# Design review: a minibinder for acyl carrier protein

The target was acyl carrier protein from Bacteroidales.

Target sequence: MDELLFIQKISLLLYKTKKDDLKPQTPFKKLKEWNLMFATSCIMMIEEEYNVSIHGKELSEANTLKELYSIIKTAQYIKSSK

Starting binder sequence: SPIISVEEFKRKMKELAKKNDEEEAHEVYYEVLEEIEEEVLEEFKDEEGEDAEDKLYEKLIKKIRPYTRIFRKVIELIKSQ

Computed backbone of the complex, before any changes:
Amino acid sequence: MDELLFIQKISLLLYKTKKDDLKPQTPFKKLKEWNLMFATSCIMMIEEEYNVSIHGKELSEANTLKELYSIIKTAQYIKSSK
Amino acid sequence: SPIISVEEFKRKMKELAKKNDEEEAHEVYYEVLEEIEEEVLEEFKDEEGEDAEDKLYEKLIKKIRPYTRIFRKVIELIKSQ
């Protein structure tokens, strides 16, 4: 499932959080690395890997990595339907 | 102090990739990002309005893009070794 690949891509941006601690249920905003620039890096990665533009507000509204991935997939679906 | 150029950052990241130094690659990357953040926030300190946050993200994304692309390639390379 591509969800695990997404989590792996997020883990590349981390250096304080151990990869084994990163799960779909992980509270995204409670990561040790969480700040404005980490969020910006995530948005950049999402644009390049998934070809969708996620607003900072949408990123902030995700409570878990699973929810963030769902937001990405929904955005991809909407983009492909146009 | 001035933000390291994209070209200098690329050289530094290539050196760290050869050393397999993932931790320092992250430290150098986020150091650059913090310098960019400081510069951009100073430019936006008086910015108000309902789209101020979106404009802030747009400016940050544009400025970090070349650094983030290099960083992600380097970390992927380190992890593949």

Nothing was measured; all structures and effects on binding described here were computational predictions.

## Helix contacts around target M37 and L13

The first mutation, L33→G, removed a side chain on binder helix 2 that rested against target M37. It weakened predicted binding. Glycine hardly reached M37, and binder E37 and L60 also lost that methionine while Y30 and I64 picked it up. The leucine probably helped organize this hydrophobic patch, and glycine may also have loosened the helix.

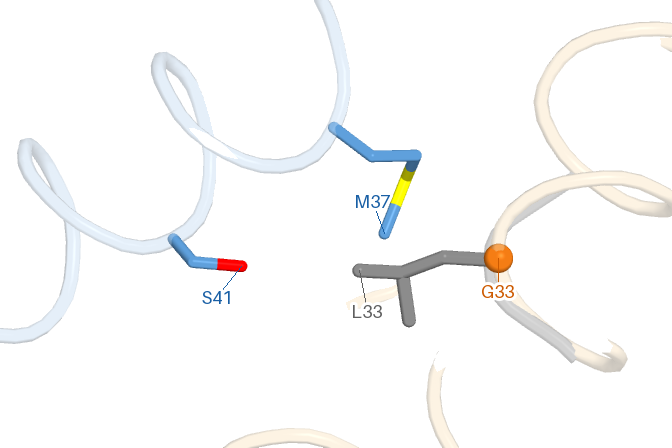
L33→G beside target M37 and S41, with the old side chain in gray, the new one in orange and target residues in blue. The close-ups each come from a single predicted structure, whose polar contacts are dashed; the text goes by what most predictions agree on, which may be fewer bonds.

Y30→F took the hydroxyl from a helix 2 tyrosine that hydrogen-bonded to the backbone of target L13 and lay against target Y15 and F38. By the prediction, this likely left complex formation about as it was. Phenylalanine kept only the Y15 contact, which suggested that the hydrogen bond and the F38 contact added little. The starting sequence was retained.

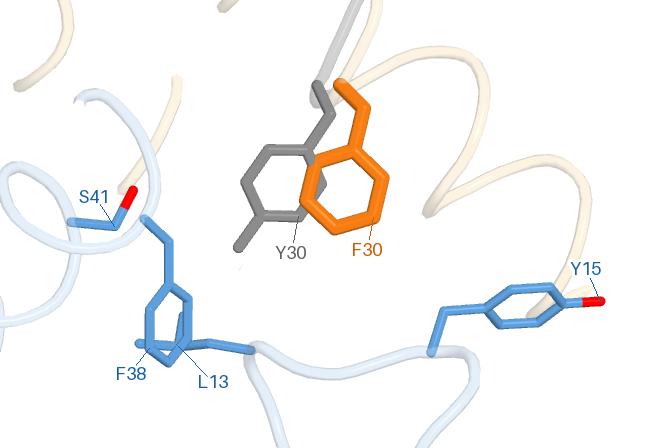
Y30→F with target L13, Y15, F38 and S41.

The next design tried F71→T on helix 3, where the phenylalanine only grazed target L12 and L13. Binding held roughly steady, per the model, and the mutation was not kept. Threonine made no lasting target contact, and a few contacts shifted elsewhere. The large ring had apparently contributed little to the interface.

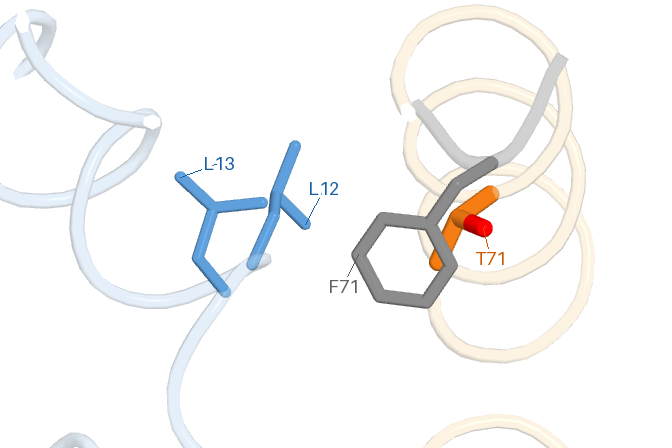
F71→T near target L12 and L13.

## The target helix from L36 to M44

Consider L33→I/L41→V/Y57→A/I61→V. On helix 2, L33 met target M37 and L41 brushed target L36; on helix 3, Y57 covered target L36, T40, I43 and G56, and I61 touched target I43 and M44. Together, the mutations greatly worsened modelled binding. I33 still reached M37, but V41 and A57 had no steady partners, V61 kept only M44, and binder L60 lost L36 and M37. Removing the broad tyrosine surface was a plausible main cause, though it was not tested alone.

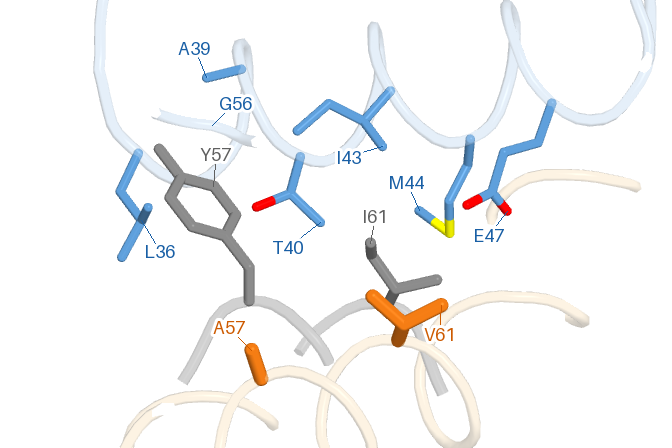
Y57→A/I61→V with target L36, T40, I43, M44 and G56.

L41→Q put a polar amide in place of the leucine that skimmed target L36. Once it was in the sequence, predicted affinity was essentially unchanged. Glutamine made the same marginal contact, as might be expected at the rim of an interface.

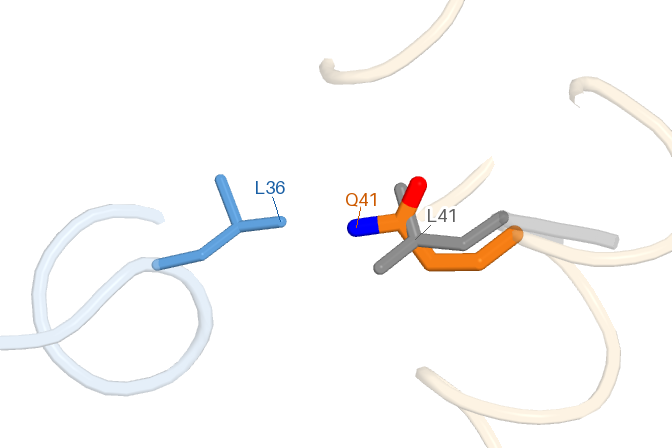
L41→Q beside target L36.

L41→T replaced the same leucine, at the edge of target L36, with a shorter, branched residue. It left computed binding much as it was. Threonine also just brushed L36, so this position seemed not to need a hydrophobic side chain. Neither polar replacement was carried forward.

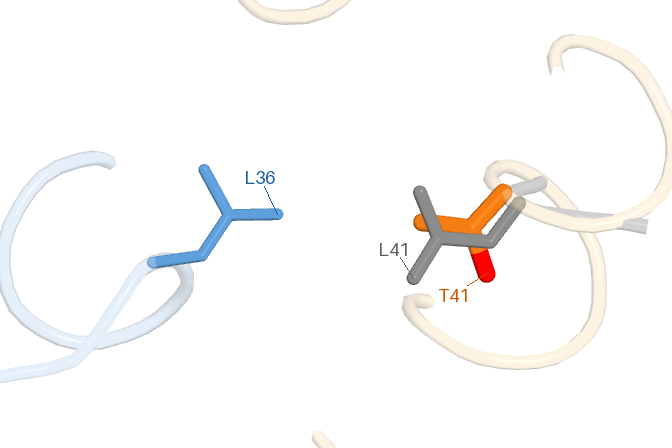
L41→T beside target L36.

E37→K/L60→H/R65→V/E76→F altered both binding helices. Binder E37 and L60 had each touched target L36 and M37, R65 had lain along target M44, and E76 had met target L12 close to the like charge of target E49. The combination was predicted to strongly disfavor complex formation. The binder could not be placed reliably, so there were no contacts to explain the loss or single out a mutation.

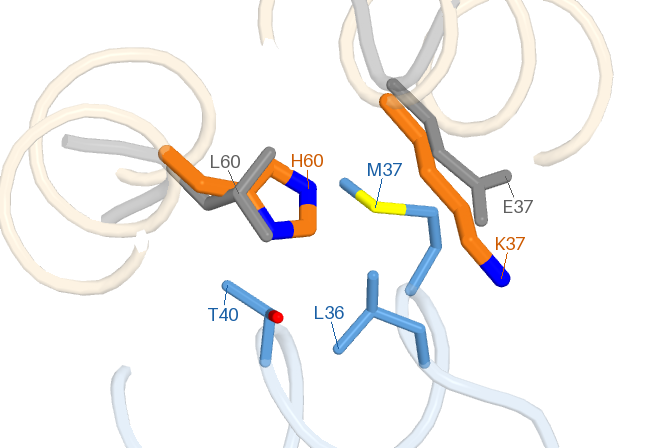
L60→H/E37→K laid onto the earlier design's pose, with target L36, M37 and T40.

Another design tried E27→D/L33→M/I61→V/I64→F. Binder E27 had no regular partner, while L33 touched target M37, I61 touched target I43 and M44, and I64 sat against target T40. Binding dropped steeply, per the model. M33 kept M37, V61 traded I43 for T40, and F64 spread over M37, T40 and M44, while binder L60 lost M37. The ring at position 64 may have crowded a closely fitted region, although the other mutations could have contributed. The starting sequence remained the best design so far.

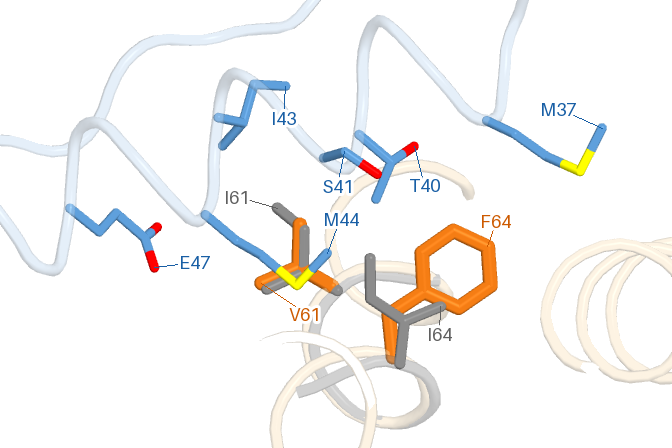
I61→V/I64→F with target M37, T40, I43 and M44.

## Target L12 to Y15 and the acidic edge

Consider next H26→F on helix 2, where histidine hydrogen-bonded to the backbone of target L12 and L14 and leaned on target L14 and Y15. The mutation improved predicted binding, and this became the best design so far. Phenylalanine gave up the hydrogen bonds but lay across target L13, L14 and Y15, and binder E22 and E23 came into contact with Y15. A nonpolar ring probably suited this leucine-rich stretch better than histidine, which is costlier to strip of water.

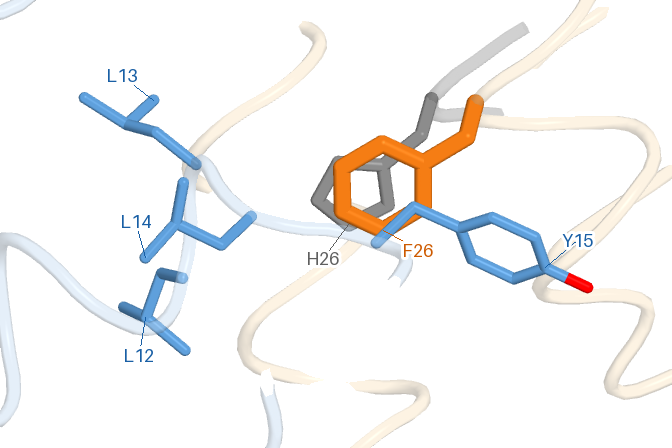
H26→F with target L12, L13, L14 and Y15.

On that background came F26→Y/D54→S/L56→F/F71→L. Binder F26 covered target L13 to Y15, D54 hydrogen-bonded to target H55, and L56 and F71 lightly touched target L36 and L12, respectively. With these mutations in place, expected affinity was far lower. No dependable arrangement of the complex emerged, leaving it unclear whether the added hydroxyl, the loss of the aspartate or the hydrophobic swaps mattered most.

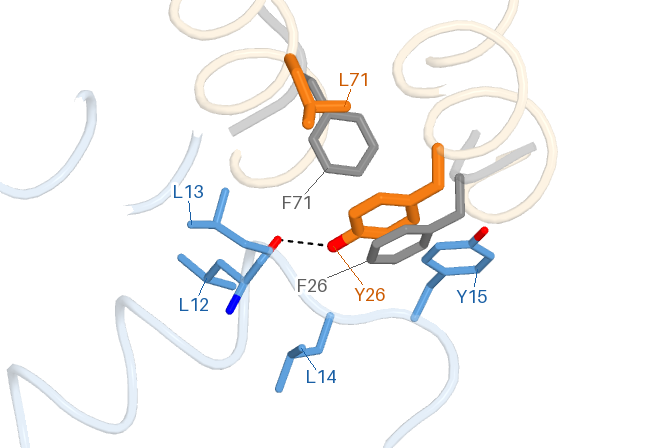
F26→Y/F71→L with target L12, L13, L14 and Y15.

Y30→F/L33→V/F71→Y/I75→P was also built on the F26 design. Binder Y30 had bonded to the target L13 backbone and touched target Y15, L33 had met target M37, and I75 and, more faintly, F71 had contacted target L12. The set sharply weakened predicted binding, and the binder's position became uncertain. Since Y30→F had been tolerated alone, suspicion fell elsewhere, particularly on proline, which lacks the backbone NH that helix 3 would need for its hydrogen bonding.

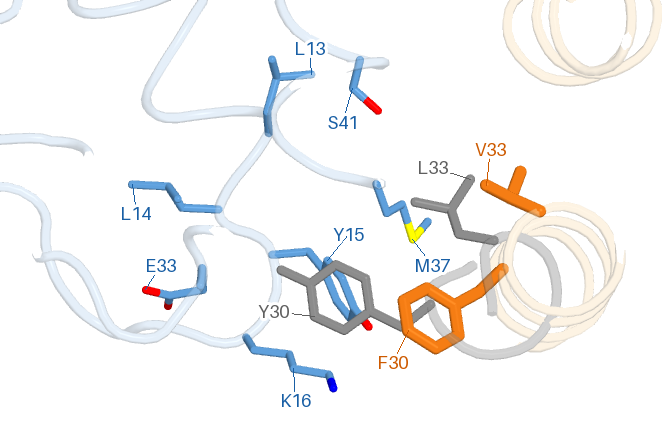
Y30→F/L33→V with target L13, Y15, M37 and S41.

In I3→V/E22→K/E23→K/R72→M, the original I3 sat in a loop without steady target contact, and both glutamates touched target Y15. Binder R72 formed salt bridges with target E48 and E49, touched target L13 and M45, and lay near the positive charge of target K9. The prediction suggested that complex formation was largely unaffected, and the set was not kept. K23 stayed on Y15 while K22 did not, M72 settled against target L12, L13 and M45, and binder R65 gained a salt bridge to target E48. These new contacts may have offset the lost ones.

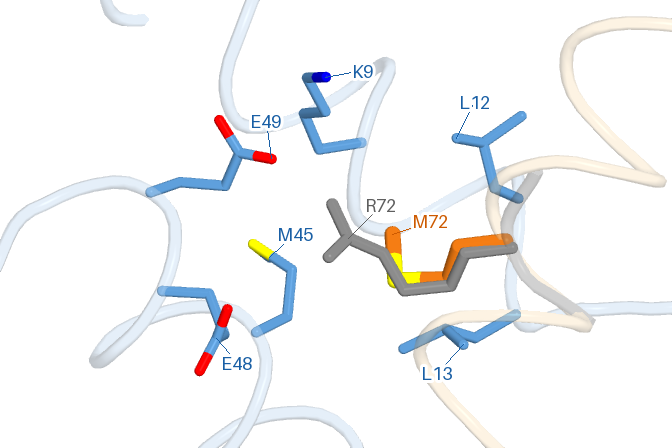
R72→M with target K9, L12, L13, M45, E48 and E49.

The following design tried Y30→I/E53→K/Y57→F/I75→M. Binder Y30 engaged the target L13 backbone and Y15, E53 skirted target G56 and K57, Y57 spanned target L36, A39, T40, I43 and G56, and I75 touched target L12. Binding fell, per the model. I30 kept Y15 without the hydrogen bond, K53 had no stable partner, F57 lost T40, and M75 remained on L12. Losing the ring at position 30 or the hydroxyl at 57 could have been responsible, but the effects were not separated.

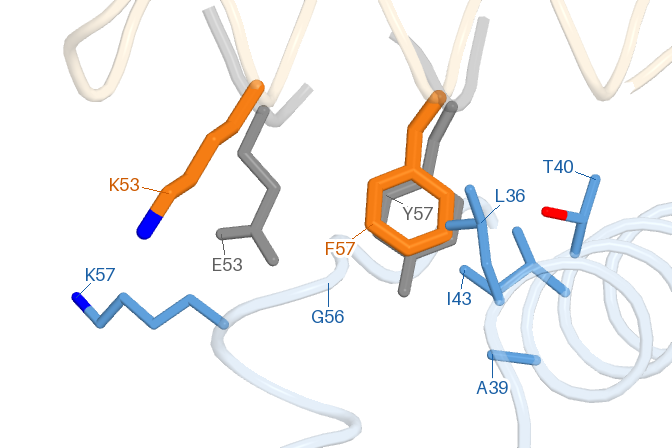
Y57→F/E53→K with target L36, A39, T40, I43, G56 and K57.

Now consider I61→V/F71→H/R72→M/L77→H, all on helix 3. Binder I61 contacted target I43 and M44, F71 scarcely reached target L12, R72 paired with target E48 and E49 near target K9, and L77 had no consistent target contact. The combination improved modelled binding, and all four mutations joined F26 in the best design so far.

H71 hydrogen-bonded to the backbone of target L12, and M72 nestled against target L12, L13 and M45. V61 kept the isoleucine's partners, and H77 stayed off the target. Binder F26 also reached L12, and R65 gained a salt bridge to target E48. Because R72→M had already appeared in a neutral design, the new backbone bond was an appealing explanation, but no single mutation could be credited.

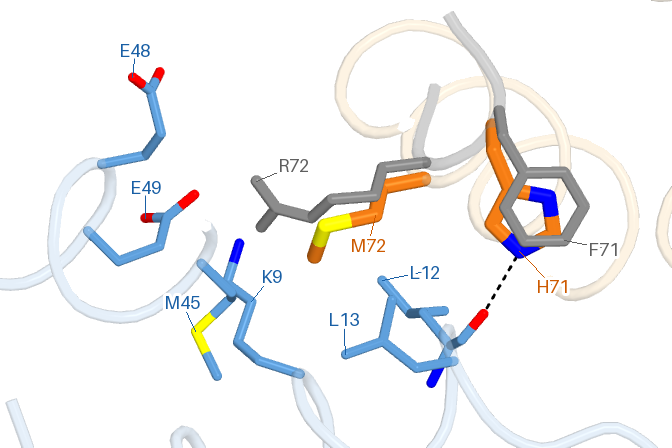
R72→M/F71→H with target K9, L12, L13, M45, E48 and E49.

## The center of the interface around target T40

E23→K/F26→E/I64→W/E76→R was made from this updated sequence. Binder E23 touched target Y15, F26 covered target L12 through Y15, I64 sat on target T40 and S41, and E76 met target L12. Once the mutations were in, predicted affinity was much lower. K23 and E26 lost hold of the target, and binder Y29 and Y30 lost their hydrogen bonds to it, although W64 reached target M37, T40 and M44 and R76 paired with target E49. A carboxylate probably suited the leucine patch poorly, and tryptophan may have wedged the surfaces apart.

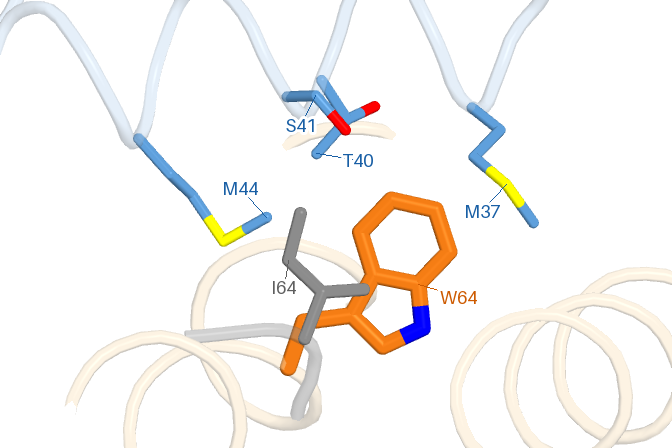
I64→W with target M37, T40, S41 and M44.

L60→E introduced a charge where a helix 3 leucine contacted target L36, M37 and T40. This mutation alone greatly weakened computed binding. Glutamate hydrogen-bonded to T40 but gave up L36 and M37, while binder I64 gained target M44. The new bond likely could not repay the lost hydrophobic contact and the cost of partly burying a charge.

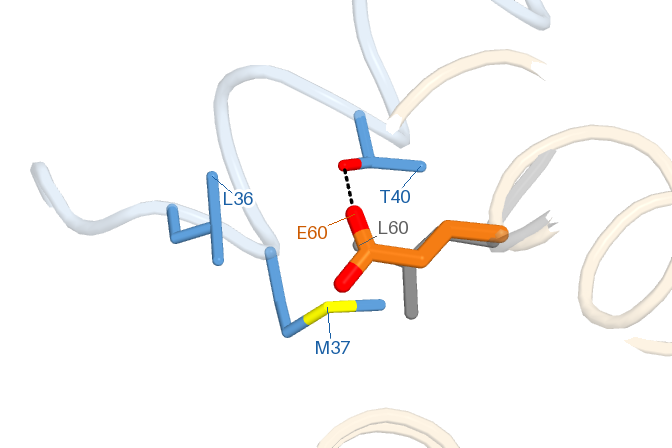
L60→E with target L36, M37 and T40.

L60→Y placed an aromatic ring where the same leucine met target L36, M37 and T40. It was predicted to disfavor complex formation by a wide margin. Tyrosine kept L36 and T40 but missed M37; farther away, binder F26 lost target L12 and Y30 lost target Y15. The larger, stiffer side chain may have shifted the whole binder. Both single mutations at position 60 thus pointed to leucine's shape and nonpolar character, and neither was kept.

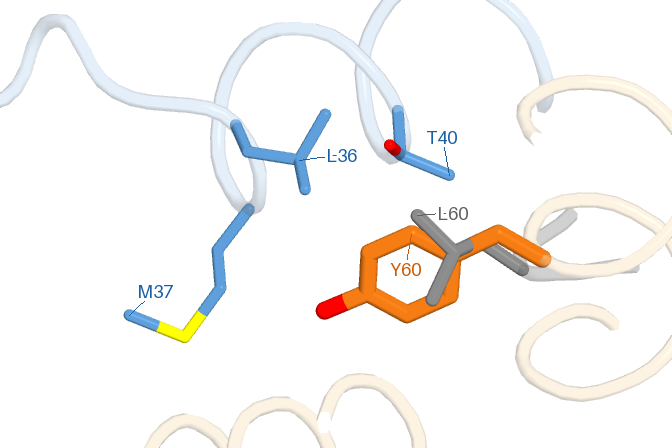
L60→Y with target L36, M37 and T40.

## The whole interface

The best design overall carried H26→F/I61→V/F71→H/R72→M/L77→H. Its predicted binding was far better than that of the starting design, and its interface was modelled with confidence.

Final binder sequence: SPIISVEEFKRKMKELAKKNDEEEAFEVYYEVLEEIEEEVLEEFKDEEGEDAEDKLYEKLVKKIRPYTRIHMKVIEHIKSQ

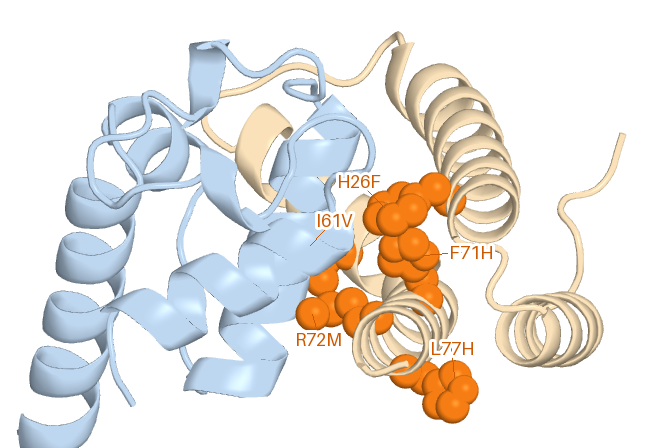
The final complex, with the target in pale blue, the binder in pale orange and side chains that differ from the start as orange spheres.

The predictions favored a closely fitted hydrophobic center against target L36, M37, T40, I43 and M44. Leucine at binder position 60 had the clearest support, followed by leucine at 33. Designs with combined mutations suggested keeping tyrosine at 57 and a modest aliphatic residue at 64, while either isoleucine or valine could serve at 61.

Along target L12 to Y15, the predictions favored phenylalanine at binder position 26 and accepted either tyrosine or phenylalanine at 30. A backbone-bonding histidine at 71 and a methionine at 72 were favored only as part of a larger set. At the edges, binder R65 paired with target E47 and E48, R69 with target E48, and D54 with target H55, though none of these was tested alone. Binder position 41 tolerated polar residues.

The predictions argued against glutamate or tyrosine at binder position 60 and glycine at 33. Less directly, they argued against large rings at 64, alanine at 57, an acidic residue at 26 and proline within helix 3. In these models, a snug nonpolar fit generally counted for more than an extra hydrogen bond or a bigger side chain.